Designing an antibody Fv against CGI-121

The target is kinase binding protein CGI-121 from Nitrosocosmicus, possibly a single domain of it: MSNIITVGGLKARVFVVAFFDSNVKRVYEEIKKNSDYNNLDLIFVNAHLVFGIEHIIGIMKIINERKRRNIVSEIKNLEVEFLMRICCTDQISEALRLNFGDKSNKDFVIIILTDDNNSQKLMGIEKEFERYGTVKYASKEKNDNNGITSYQYDSRDKEEILIPSDNSKRDYIINTLFKEKIKAPRSELFTNDIEFLKFLVERAAISLG

The starting antibody Fv has these variable domains: VH: EVQLQQSGAELVKAGASVKLSCPASGLTFTYFIIHWVKQRPEQGLEWIGRISSENKKTKFDPKFQGKATITADTSSNTAYLQLSSLTSEDTAVYYCARTDERMFAYWGQGTTLTVSS VL: DIQMTQSSSSFSVSLGDRVTITCKATEDIWFLLAWYQQKPGSAPRLLISGANKLHTGVPSRFSGSGSGKDYTLSITSLQTEDVATYYCQQSLQFPLTFGGGTKLEIK

Predicted starting complex, target first:
């Protein structure tokens, strides 16, 4: 019935939209202006910045742990916090520029977060996005020799959302977020995708303090 | 809940320094971010800077670098604003404030500082 | 640094009026804008966060709108208690900056 990710009290629905308009920022602005949706924690993440579903889960774990520890954050907007952690930066403007500035990619991971127990609010929102793009669903999980993992969410409706963790995405993330900090070839720094994912999640954890 | 009870009015001579306080009740100071905002008589609002109680890091508007120092004392749950080398341009009301998302939902009542020649 | 401009420093208004106050940023601030009300002798009061989200306890006659660099605060059916100075503030990046303020005065 449901493809909802749960980490403690934090719940997320995740899907991919291939937007019709290359200016995804304009779509973002239209949705944010709409009073029906302006109170939702809707996160638009450039799919090139997401290293598999486990990347998203790792960030949700960070957010949940900080809530458990009652740590007051400068940023209480889950949308903004999530983007900053994906981009491993404490600068909101940098996260937005990195996320929306590459207009060559129209594929975005849409993340809808809530911290209440009513998971029914998460269902059906992908229909709202059909006006703006094609909603993509993950295939069955597969591993290839380059460490790419595609996930199938357990759902009675059998929807597929593809969030790959391939070598080209790894190289993009390194070049985009860590260009001046990581100079060595990928194979010398990260022997497998688990190590790179761990690095990303650790950098996300320390980026906001 | 959280209350930001600022110190009383100050009259200070030009060239001196002053330390304004923002005691907070109902919180553990190590988990809060306190901002300071200046308002000159009949003028607008001007952000000075802030301190994070989690890691004690500060941020300032460049206009206040060297003028303002922001500190916190966790044993007393108090944030402080120190202003040095006072001039008549420092005559203002100084607010401390706590944010949600860098938007100031909680304000102290303000401390009036008057700098005399 | 991001500068915030409120083009009108004051408005003369009548009770019951619809009032629109504008705020312009020097760069896109991505809805990261707050509106404050300040009455003489008092600290500012948060009205609107996130450009269009009404803060708890604020009357529904207040609303916010806008995107990009251009934002507005609207007051429908102006009341006597709404006579105040209104400030916008961006929260995108440090230093945090305020508009110069717009004062409402009763005719």
């Amino acid at each position: 019935m449901s493809n909802i990710i749960t980490v403690g009290g934090l719940k997320a629905r995740v899907f991919v939209v291939a937007f019709f308009d290359s200016n995804v920022k304009r779509v973002y602005e239209e949705i944010k202006k709409n009073s029906d949706y302006n109170n939702l924690d809707l996160i638009f993440v450039n799919a090139h910045l997401v290293f598999g579903i486990e990347h998203i889960i790792g960030i949700m774990k960070i957010i949940n742990e900080r809530k458990r520890r009652n740590i007051v954050s400068e940023i209480k907007n889950l949308e903004v916090e999530f983007l900053m952690r994906i981009c491993c930066t404490d600068q909101i403007s940098e996260a937005l520029r990195l996320n929306f500035g590459d207009k060559s990619n129209k594929d975005f991971v849409i993340i809808i977060l809530t911290d209440d127990n009513n998971s029914q609010k998460l269902m059906g929102i992908e229909k709202e996005f059909e006006r703006y793009g094609t909603v993509k669903y993950a295939s069955k999980e597969k591993n290839d020799n380059n460490g790419i993992t595609s996930y199938q969410y357990d759902s009675r409706d059998k929807e597929e959302i593809l969030i790959p963790s391939d070598n080209s995405k790894r190289d993009y993330i390194i070049n985009t977020l860590f260009k001046e900090k990581i100079k060595a070839p990928r194979s010398e720094l990260f022997t497998n995708d688990i190590e790179f994912l761990k690095f990303l999640v650790e950098r996300a954890a320390i980026s906001l303090g | 809940e959280v209350q930001l009870q600022q110190s009383g009015a100050e009259l200070v001579k030009a060239g001196a320094s002053v330390k304004l306080s923002c005691p907070a009740s109902g919180l553990t100071f190590t988990y809060f971010i306190i901002h300071w905002v200046k308002q000159r008589p009949e003028q607008g609002l001007e952000w000075i800077g802030r301190i994070s109680s989690e890691n004690k890091k500060t941020k300032f508007d460049p206009k206040f670098q060297g003028k303002a120092t922001i500190t916190a004392d966790t044993s007393s749950n108090t944030a402080y604003l120190q202003l040095s080398s006072l001039t008549s341009e420092d005559t203002a009301v100084y607010y401390c404030a706590r944010t949600d998302e860098r938007m100031f939902a909680y304000w102290g009542q303000g401390t009036t500082l008057t700098v005399s020649s | 640094d991001i500068q915030m401009t409120q083009s009108s420093s004051s408005f003369s208004v009548s009770l019951g009026d619809r009032v629109t106050i504008t705020c312009k940023a020097t760069e896109d601030i991505w809805f990261l804008l707050a509106w404050y009300q300040q009455k003489p002798g008092s600290a500012p009061r948060l009205l609107i966060s996130g450009a269009n989200k009404l803060h708890t306890g604020v009357p529904s006659r207040f609303s916010g709108s806008g995107s990009g660099k251009d934002y507005t605060l609207s007051i429908t059916s102006l009341q006597t208690e709404d006579v105040a100075t209104y400030y916008c503030q961006q929260s995108l990046q440090f230093p945090l900056t305020f508009g110069g303020g717009t004062k409402l005065e009763i005719k």

Numbering is sequential along each chain. Binder residues are labelled HC (heavy chain) or LC (light chain), and unlabelled residues belong to the target.

The site combines a polar loop, Asn70 to Asn77, with a helical surface where hydrophobic Ile92, Leu96 and Phe100 lie among charged residues. Initially the HC covers the loop, with salt bridges from HC Arg50 and HC Arg102 to Glu74 and from HC Asp100 to Lys76, while the LC rests on the helices.

Every structure here, and every gain, loss or tie, is estimated by computation rather than measured. Each trial mutates the best design so far, called the parent.

Trial 1 tests HC D100Y + LC W30Y, and the modelled interaction gets much weaker. In the parent, HC Asp100 pairs with Lys76 and LC Trp30 lies against Lys25, Tyr28, Leu96 and Phe100. Tyrosine offers neither the charge of the first nor the broad ring of the second. No reliable binding geometry emerges, so either loss could be responsible.

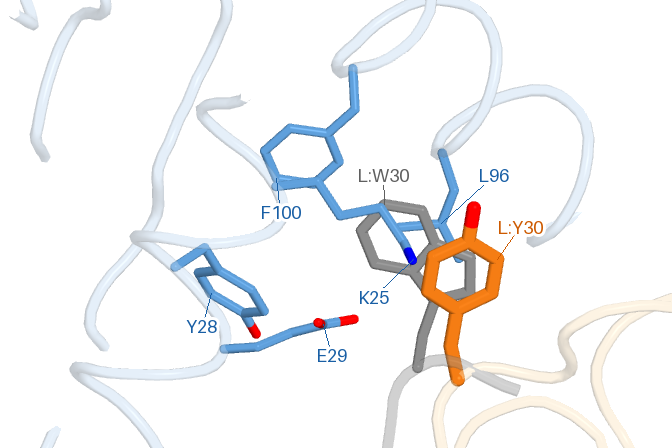
LC W30Y near Lys25, Tyr28, Leu96 and Phe100, with the old side chain gray, the new one orange and target residues blue. Here and below, any dashes link polar atoms that lie close in one sampled model; a bond that most other predictions lack is treated as absent in the text.

In trial 2, HC T99A + HC E101N + LC F94R ranks better and becomes the parent. HC Asn101 keeps the glutamate's hydrogen bonds to the Glu74 and Asn77 backbones and adds one to the Lys76 backbone. LC Arg94 forms a salt bridge with Glu74, where phenylalanine only packed. HC position 99 makes no stable contact either way. The amide and the new charge both plausibly suit this polar loop.

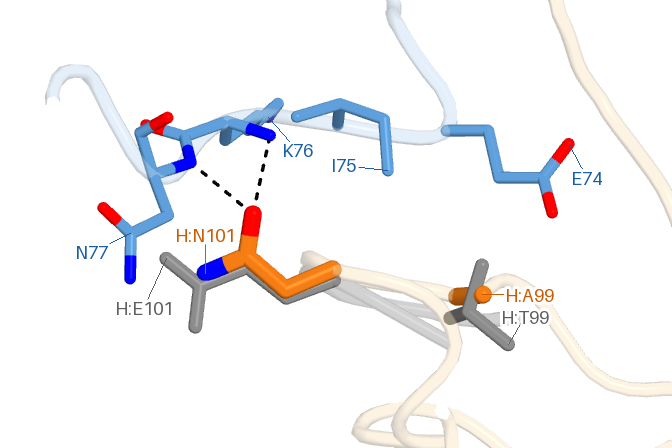
HC E101N and HC T99A with the target loop from Glu74 to Asn77.

LC W30L + LC F31Y + LC K53T, trial 3, ranks far worse, and its placement on the target is uncertain. It removes the tryptophan, alters the ring touching Tyr28, Glu29, Lys32 and Lys33, and deletes a positive charge near Lys32. Both trials replacing LC Trp30 fare badly, suggesting that its large surface matters, though neither isolates it.

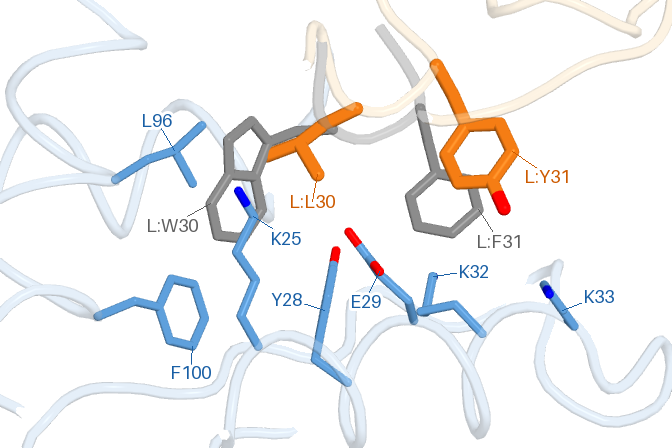
LC W30L and LC F31Y near Lys25, Tyr28, Glu29, Lys32, Lys33, Leu96 and Phe100.

With HC Y31N + LC L92F in trial 4, the modelled interaction gets stronger, and both mutations carry forward. HC Tyr31 only grazed the loop, whereas asparagine fits against Ile71 and Val72 and hydrogen-bonds to the Val72 backbone. LC Phe92 trades leucine's Ile92 contact for Leu96 and Arg97, and gains a backbone hydrogen bond with Ser93. Either closer fit may help. Meanwhile LC Arg94 leaves Glu74 and now pairs with Asp90.

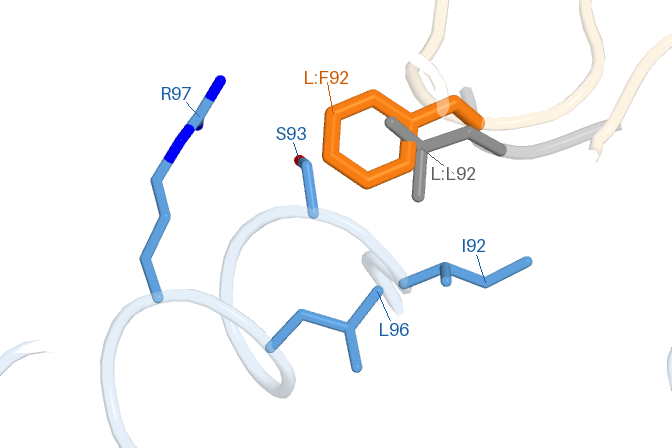
LC L92F beside Ile92, Ser93, Leu96 and Arg97.

Trial 5, HC F29H + LC Q93L, ranks worse. Histidine touches Asn70 and Val72 just as phenylalanine did. Leucine still contacts Ser93 but cannot make glutamine's hydrogen bonds to Ser93 and Arg97, which seems the likelier cost.

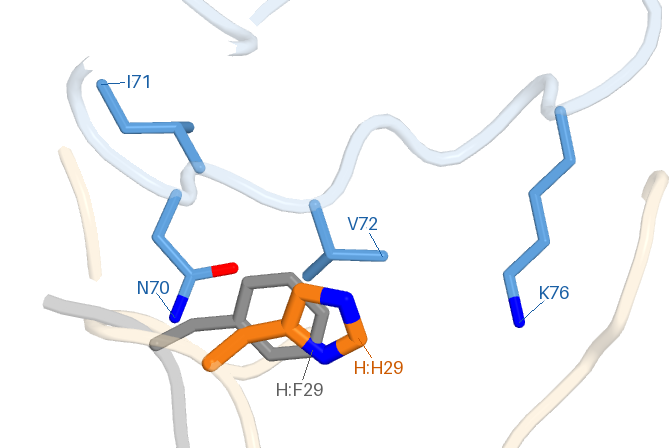
HC F29H near Asn70, Ile71, Val72 and Lys76.

HC N101T + LC F92Y leaves the ranking about level in trial 6, so the parent stays. Threonine, also small and polar, preserves the hydrogen bonds to the loop backbone. Tyrosine keeps Ser93 and Leu96 but loses Arg97. These look like conservative exchanges.

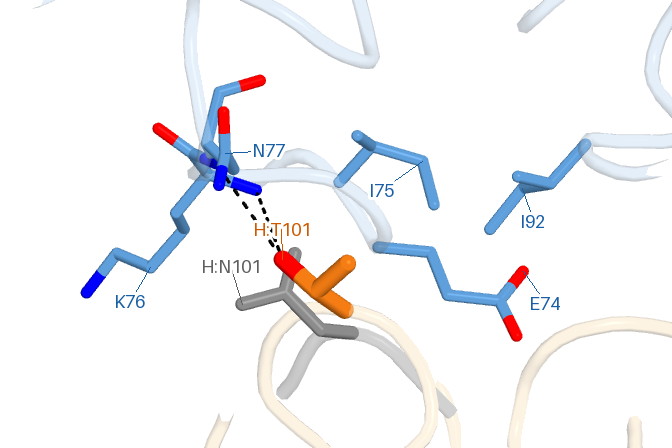
HC N101T near Glu74, Ile75, Lys76, Asn77 and Ile92.

In trial 7, HC T30I + HC N101K makes the modelled interaction much weaker. HC Thr30 hydrogen-bonded to the Arg69 and Asn70 backbones, but isoleucine, lacking a hydroxyl, merely leans on Ile71. Lysine loses asparagine's hydrogen bonds and puts positive charge near Lys76. The salt bridge from HC Arg102 to Glu74 also disappears, suggesting a wider loosening of the loop contacts.

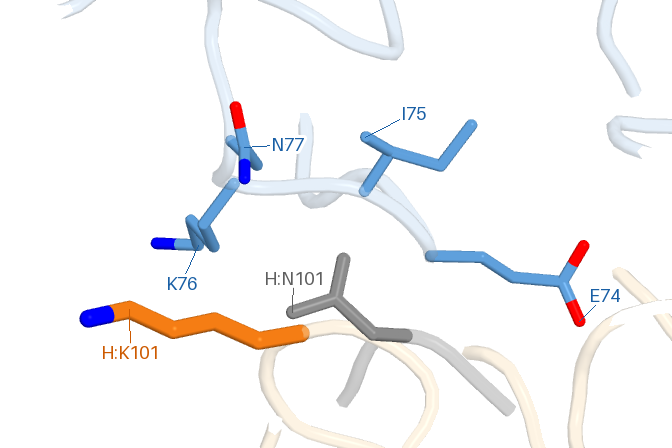
HC N101K with Glu74, Ile75, Lys76 and Asn77.

Trial 8 combines HC S52A + HC N101S + LC R94A and ranks far worse. HC Ser52 had little contact to lose. HC Ser101 retains the hydrogen bonds but not the packing on Ile75 and Lys76. LC Ala94 gives up arginine's salt bridge to Asp90 and its contacts with Gln91, probably the heavier loss.

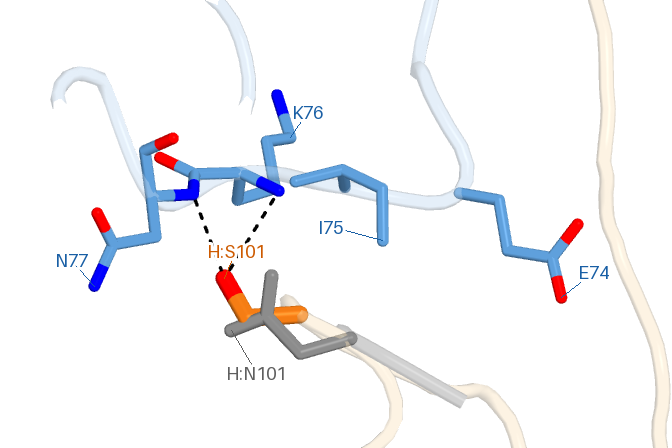
HC N101S beside the loop from Glu74 to Asn77.

The modelled interaction also gets much weaker with HC I33N + HC K57H in trial 9. HC Ile33 rested on Ser73 and Glu74, while asparagine scarcely reaches Glu74. HC His57 brushes Gly209, where lysine made no lasting contact. Contacts from HC Thr28, HC Phe29 and HC Thr30 to Arg69 or Asn70 also go, so CDR-H1 may have shifted.

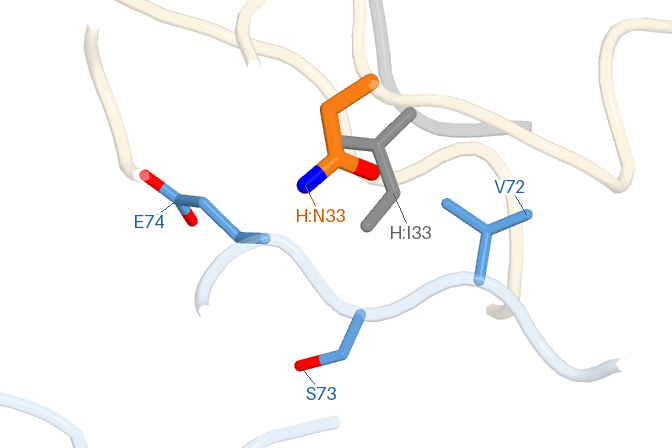
HC I33N near Val72, Ser73 and Glu74.

Trial 10, HC N101F + LC R94H, ranks far worse. Phenylalanine reaches Val80 and Ile92 but forfeits the hydrogen bonds to the Lys76 and Asn77 backbones. Histidine hydrogen-bonds to Glu74 instead of holding Asp90 and Gln91. The added hydrophobic contact apparently cannot repay these polar losses.

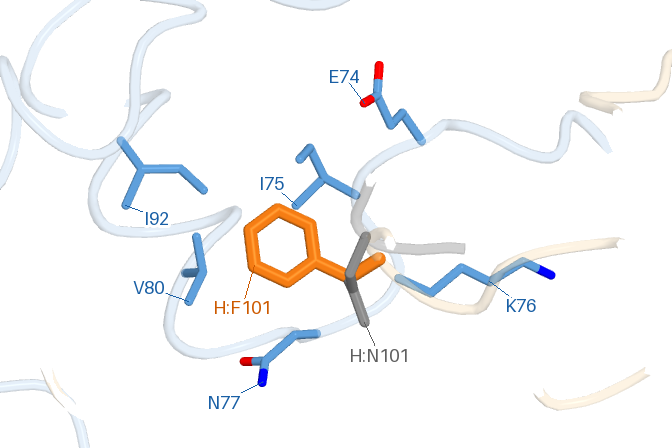
HC N101F with Glu74 to Asn77, Val80 and Ile92.

For HC R50E + LC L32A in trial 11, the modelled interaction gets far weaker, with no dependable arrangement of the complex. HC Arg50 bonded to Glu74 and the Gly209 backbone, and a glutamate there would be expected to repel Glu74. Alanine also removes most of the side chain that LC Leu32 set against Ile92.

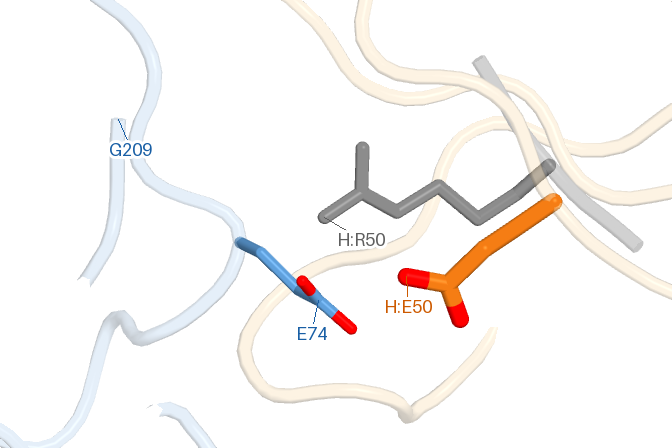
HC R50E near Glu74 and Gly209.

LC D28F + LC S91K ranks worse in trial 12. Phenylalanine packs against Lys25, Glu29 and Leu96 and removes a like charge near Glu29, but sacrifices aspartate's salt bridge to Lys25. LC Lys91, like the serine, hardly meets Ile92. The lost bridge or an unpaired charge near hydrophobic surface could explain the decline.

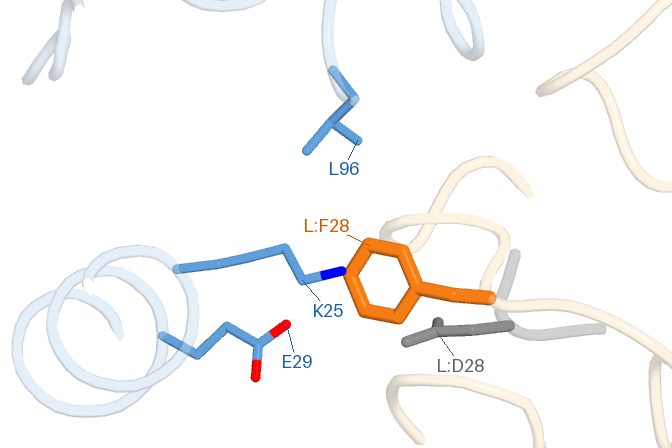
LC D28F beside Lys25, Glu29 and Leu96.

Trial 13 makes HC T30R + LC F92Y + LC R94G, and the design ranks far worse. HC Arg30 keeps bonds to the Arg69 and Asn70 backbones, though it brings positive charge beside Arg69. LC Tyr92 behaves as in the neutral trial 6. Glycine abandons Asp90 and Gln91, making the loss of LC Arg94 a recurring suspect.

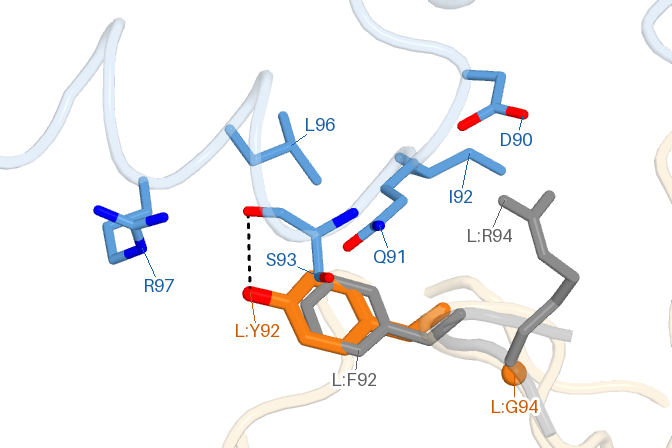
LC F92Y and LC R94G with Asp90 to Ser93, Leu96 and Arg97.

In trial 14, HC F29Y + LC L32F makes the modelled interaction stronger, giving a new parent. HC Tyr29 keeps the same partners, Asn70 and Val72. LC Phe32 extends leucine's contact with Ile92 to Val80 and Leu96, and LC Phe92 now touches Ile92 too. Fuller coverage of this hydrophobic patch is the likely benefit.

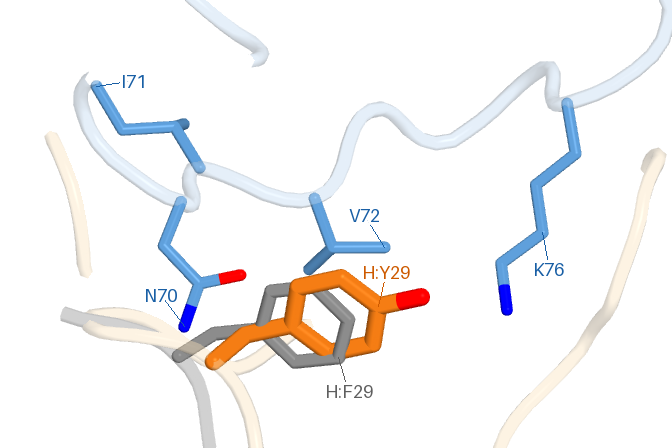
HC F29Y near Asn70, Ile71, Val72 and Lys76.

HC S52N + HC K56G, trial 15, ranks about the same and is not kept. Neither original residue holds the target steadily. Asparagine adds a hydrogen bond to the Gly209 backbone and glycine adds nothing, suggesting that the target's chain end offers little.

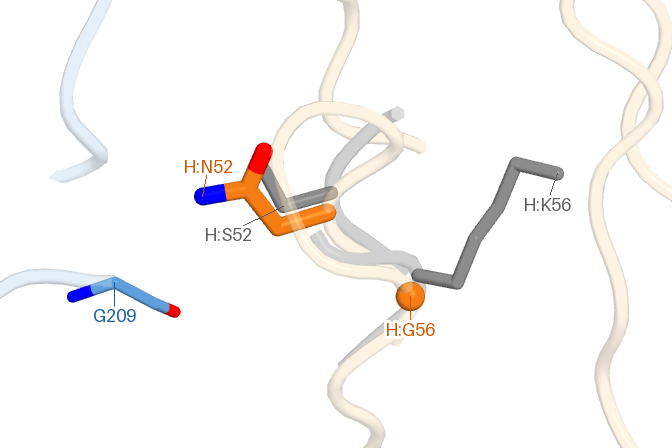
HC S52N and HC K56G with Gly209.

With HC I33T + LC F32Y in trial 16, the modelled interaction is essentially unchanged, and the parent stands. Threonine loses most of isoleucine's packing, and tyrosine keeps Ile92 and Leu96 but not Val80. Glu74 loses its bridge to HC Arg50 while gaining contacts with HC His35 and HC Ala99, which may compensate.

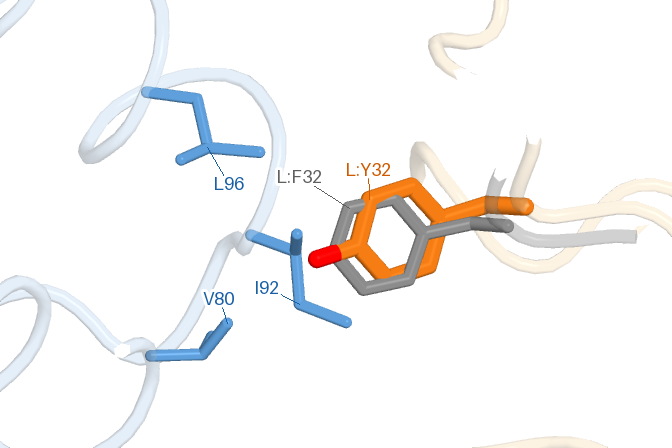
LC F32Y beside Val80, Ile92 and Leu96.

Trial 17, HC I33V + HC S52N, also ranks level with the parent and is dropped. Valine only skims Val72 and Glu74, and asparagine rests on Gly209. Since designs with valine or threonine at HC position 33 hold their rank, lost packing there does not by itself explain trial 9.

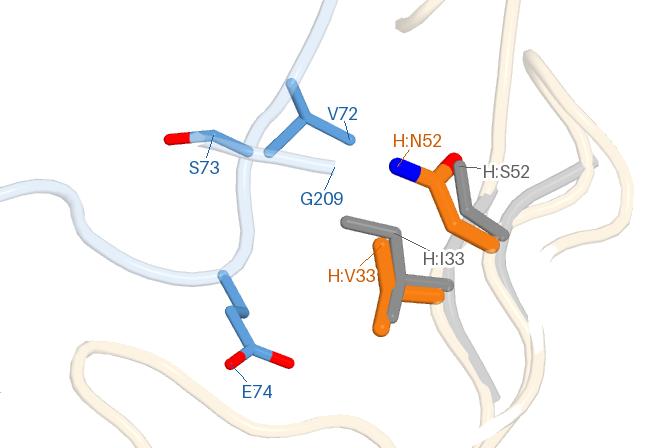
HC I33V and HC S52N near Val72, Ser73, Glu74 and Gly209.

The best design is that of trial 14, carrying HC F29Y + HC Y31N + HC T99A + HC E101N + LC L32F + LC L92F + LC F94R. It ranks far better than the start, and its interface is predicted with confidence.

Its sequences are: VH: EVQLQQSGAELVKAGASVKLSCPASGLTYTNFIIHWVKQRPEQGLEWIGRISSENKKTKFDPKFQGKATITADTSSNTAYLQLSSLTSEDTAVYYCARADNRMFAYWGQGTTLTVSS VL: DIQMTQSSSSFSVSLGDRVTITCKATEDIWFFLAWYQQKPGSAPRLLISGANKLHTGVPSRFSGSGSGKDYTLSITSLQTEDVATYYCQQSFQRPLTFGGGTKLEIK

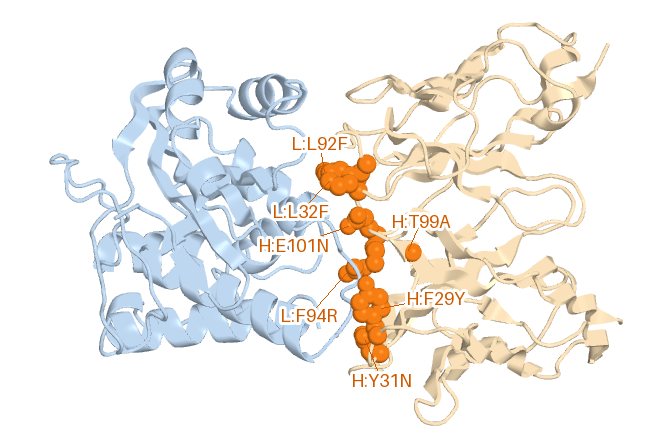
The whole final complex, with the target pale blue, the binder pale orange and side chains that differ from the start as orange spheres.

The predictions favor a binder that meets the target loop with compact polar residues: threonine at HC 30, asparagine at HC 31, and asparagine or threonine at HC 101, all bonding to its backbone. On the hydrophobic patch of Val80, Ile92, Leu96 and Phe100, they favor aromatics, with tryptophan at LC 30 and phenylalanine or tyrosine at LC 32 and LC 92.

Around these, the favored designs match charges: HC Arg50 and HC Arg102 with Glu74, HC Asp100 with Lys76, LC Asp28 with Lys25, and LC Arg94 with Asp90. LC Gln93 supplies hydrogen bonds to Ser93 and Arg97. Because mutations came in groups, each preference is an inference, but the predictions argue against shrinking LC Trp30, replacing LC Arg94, putting lysine or a bulky ring at HC 101, reversing the charge facing Glu74, or trading polar bonds for packing alone.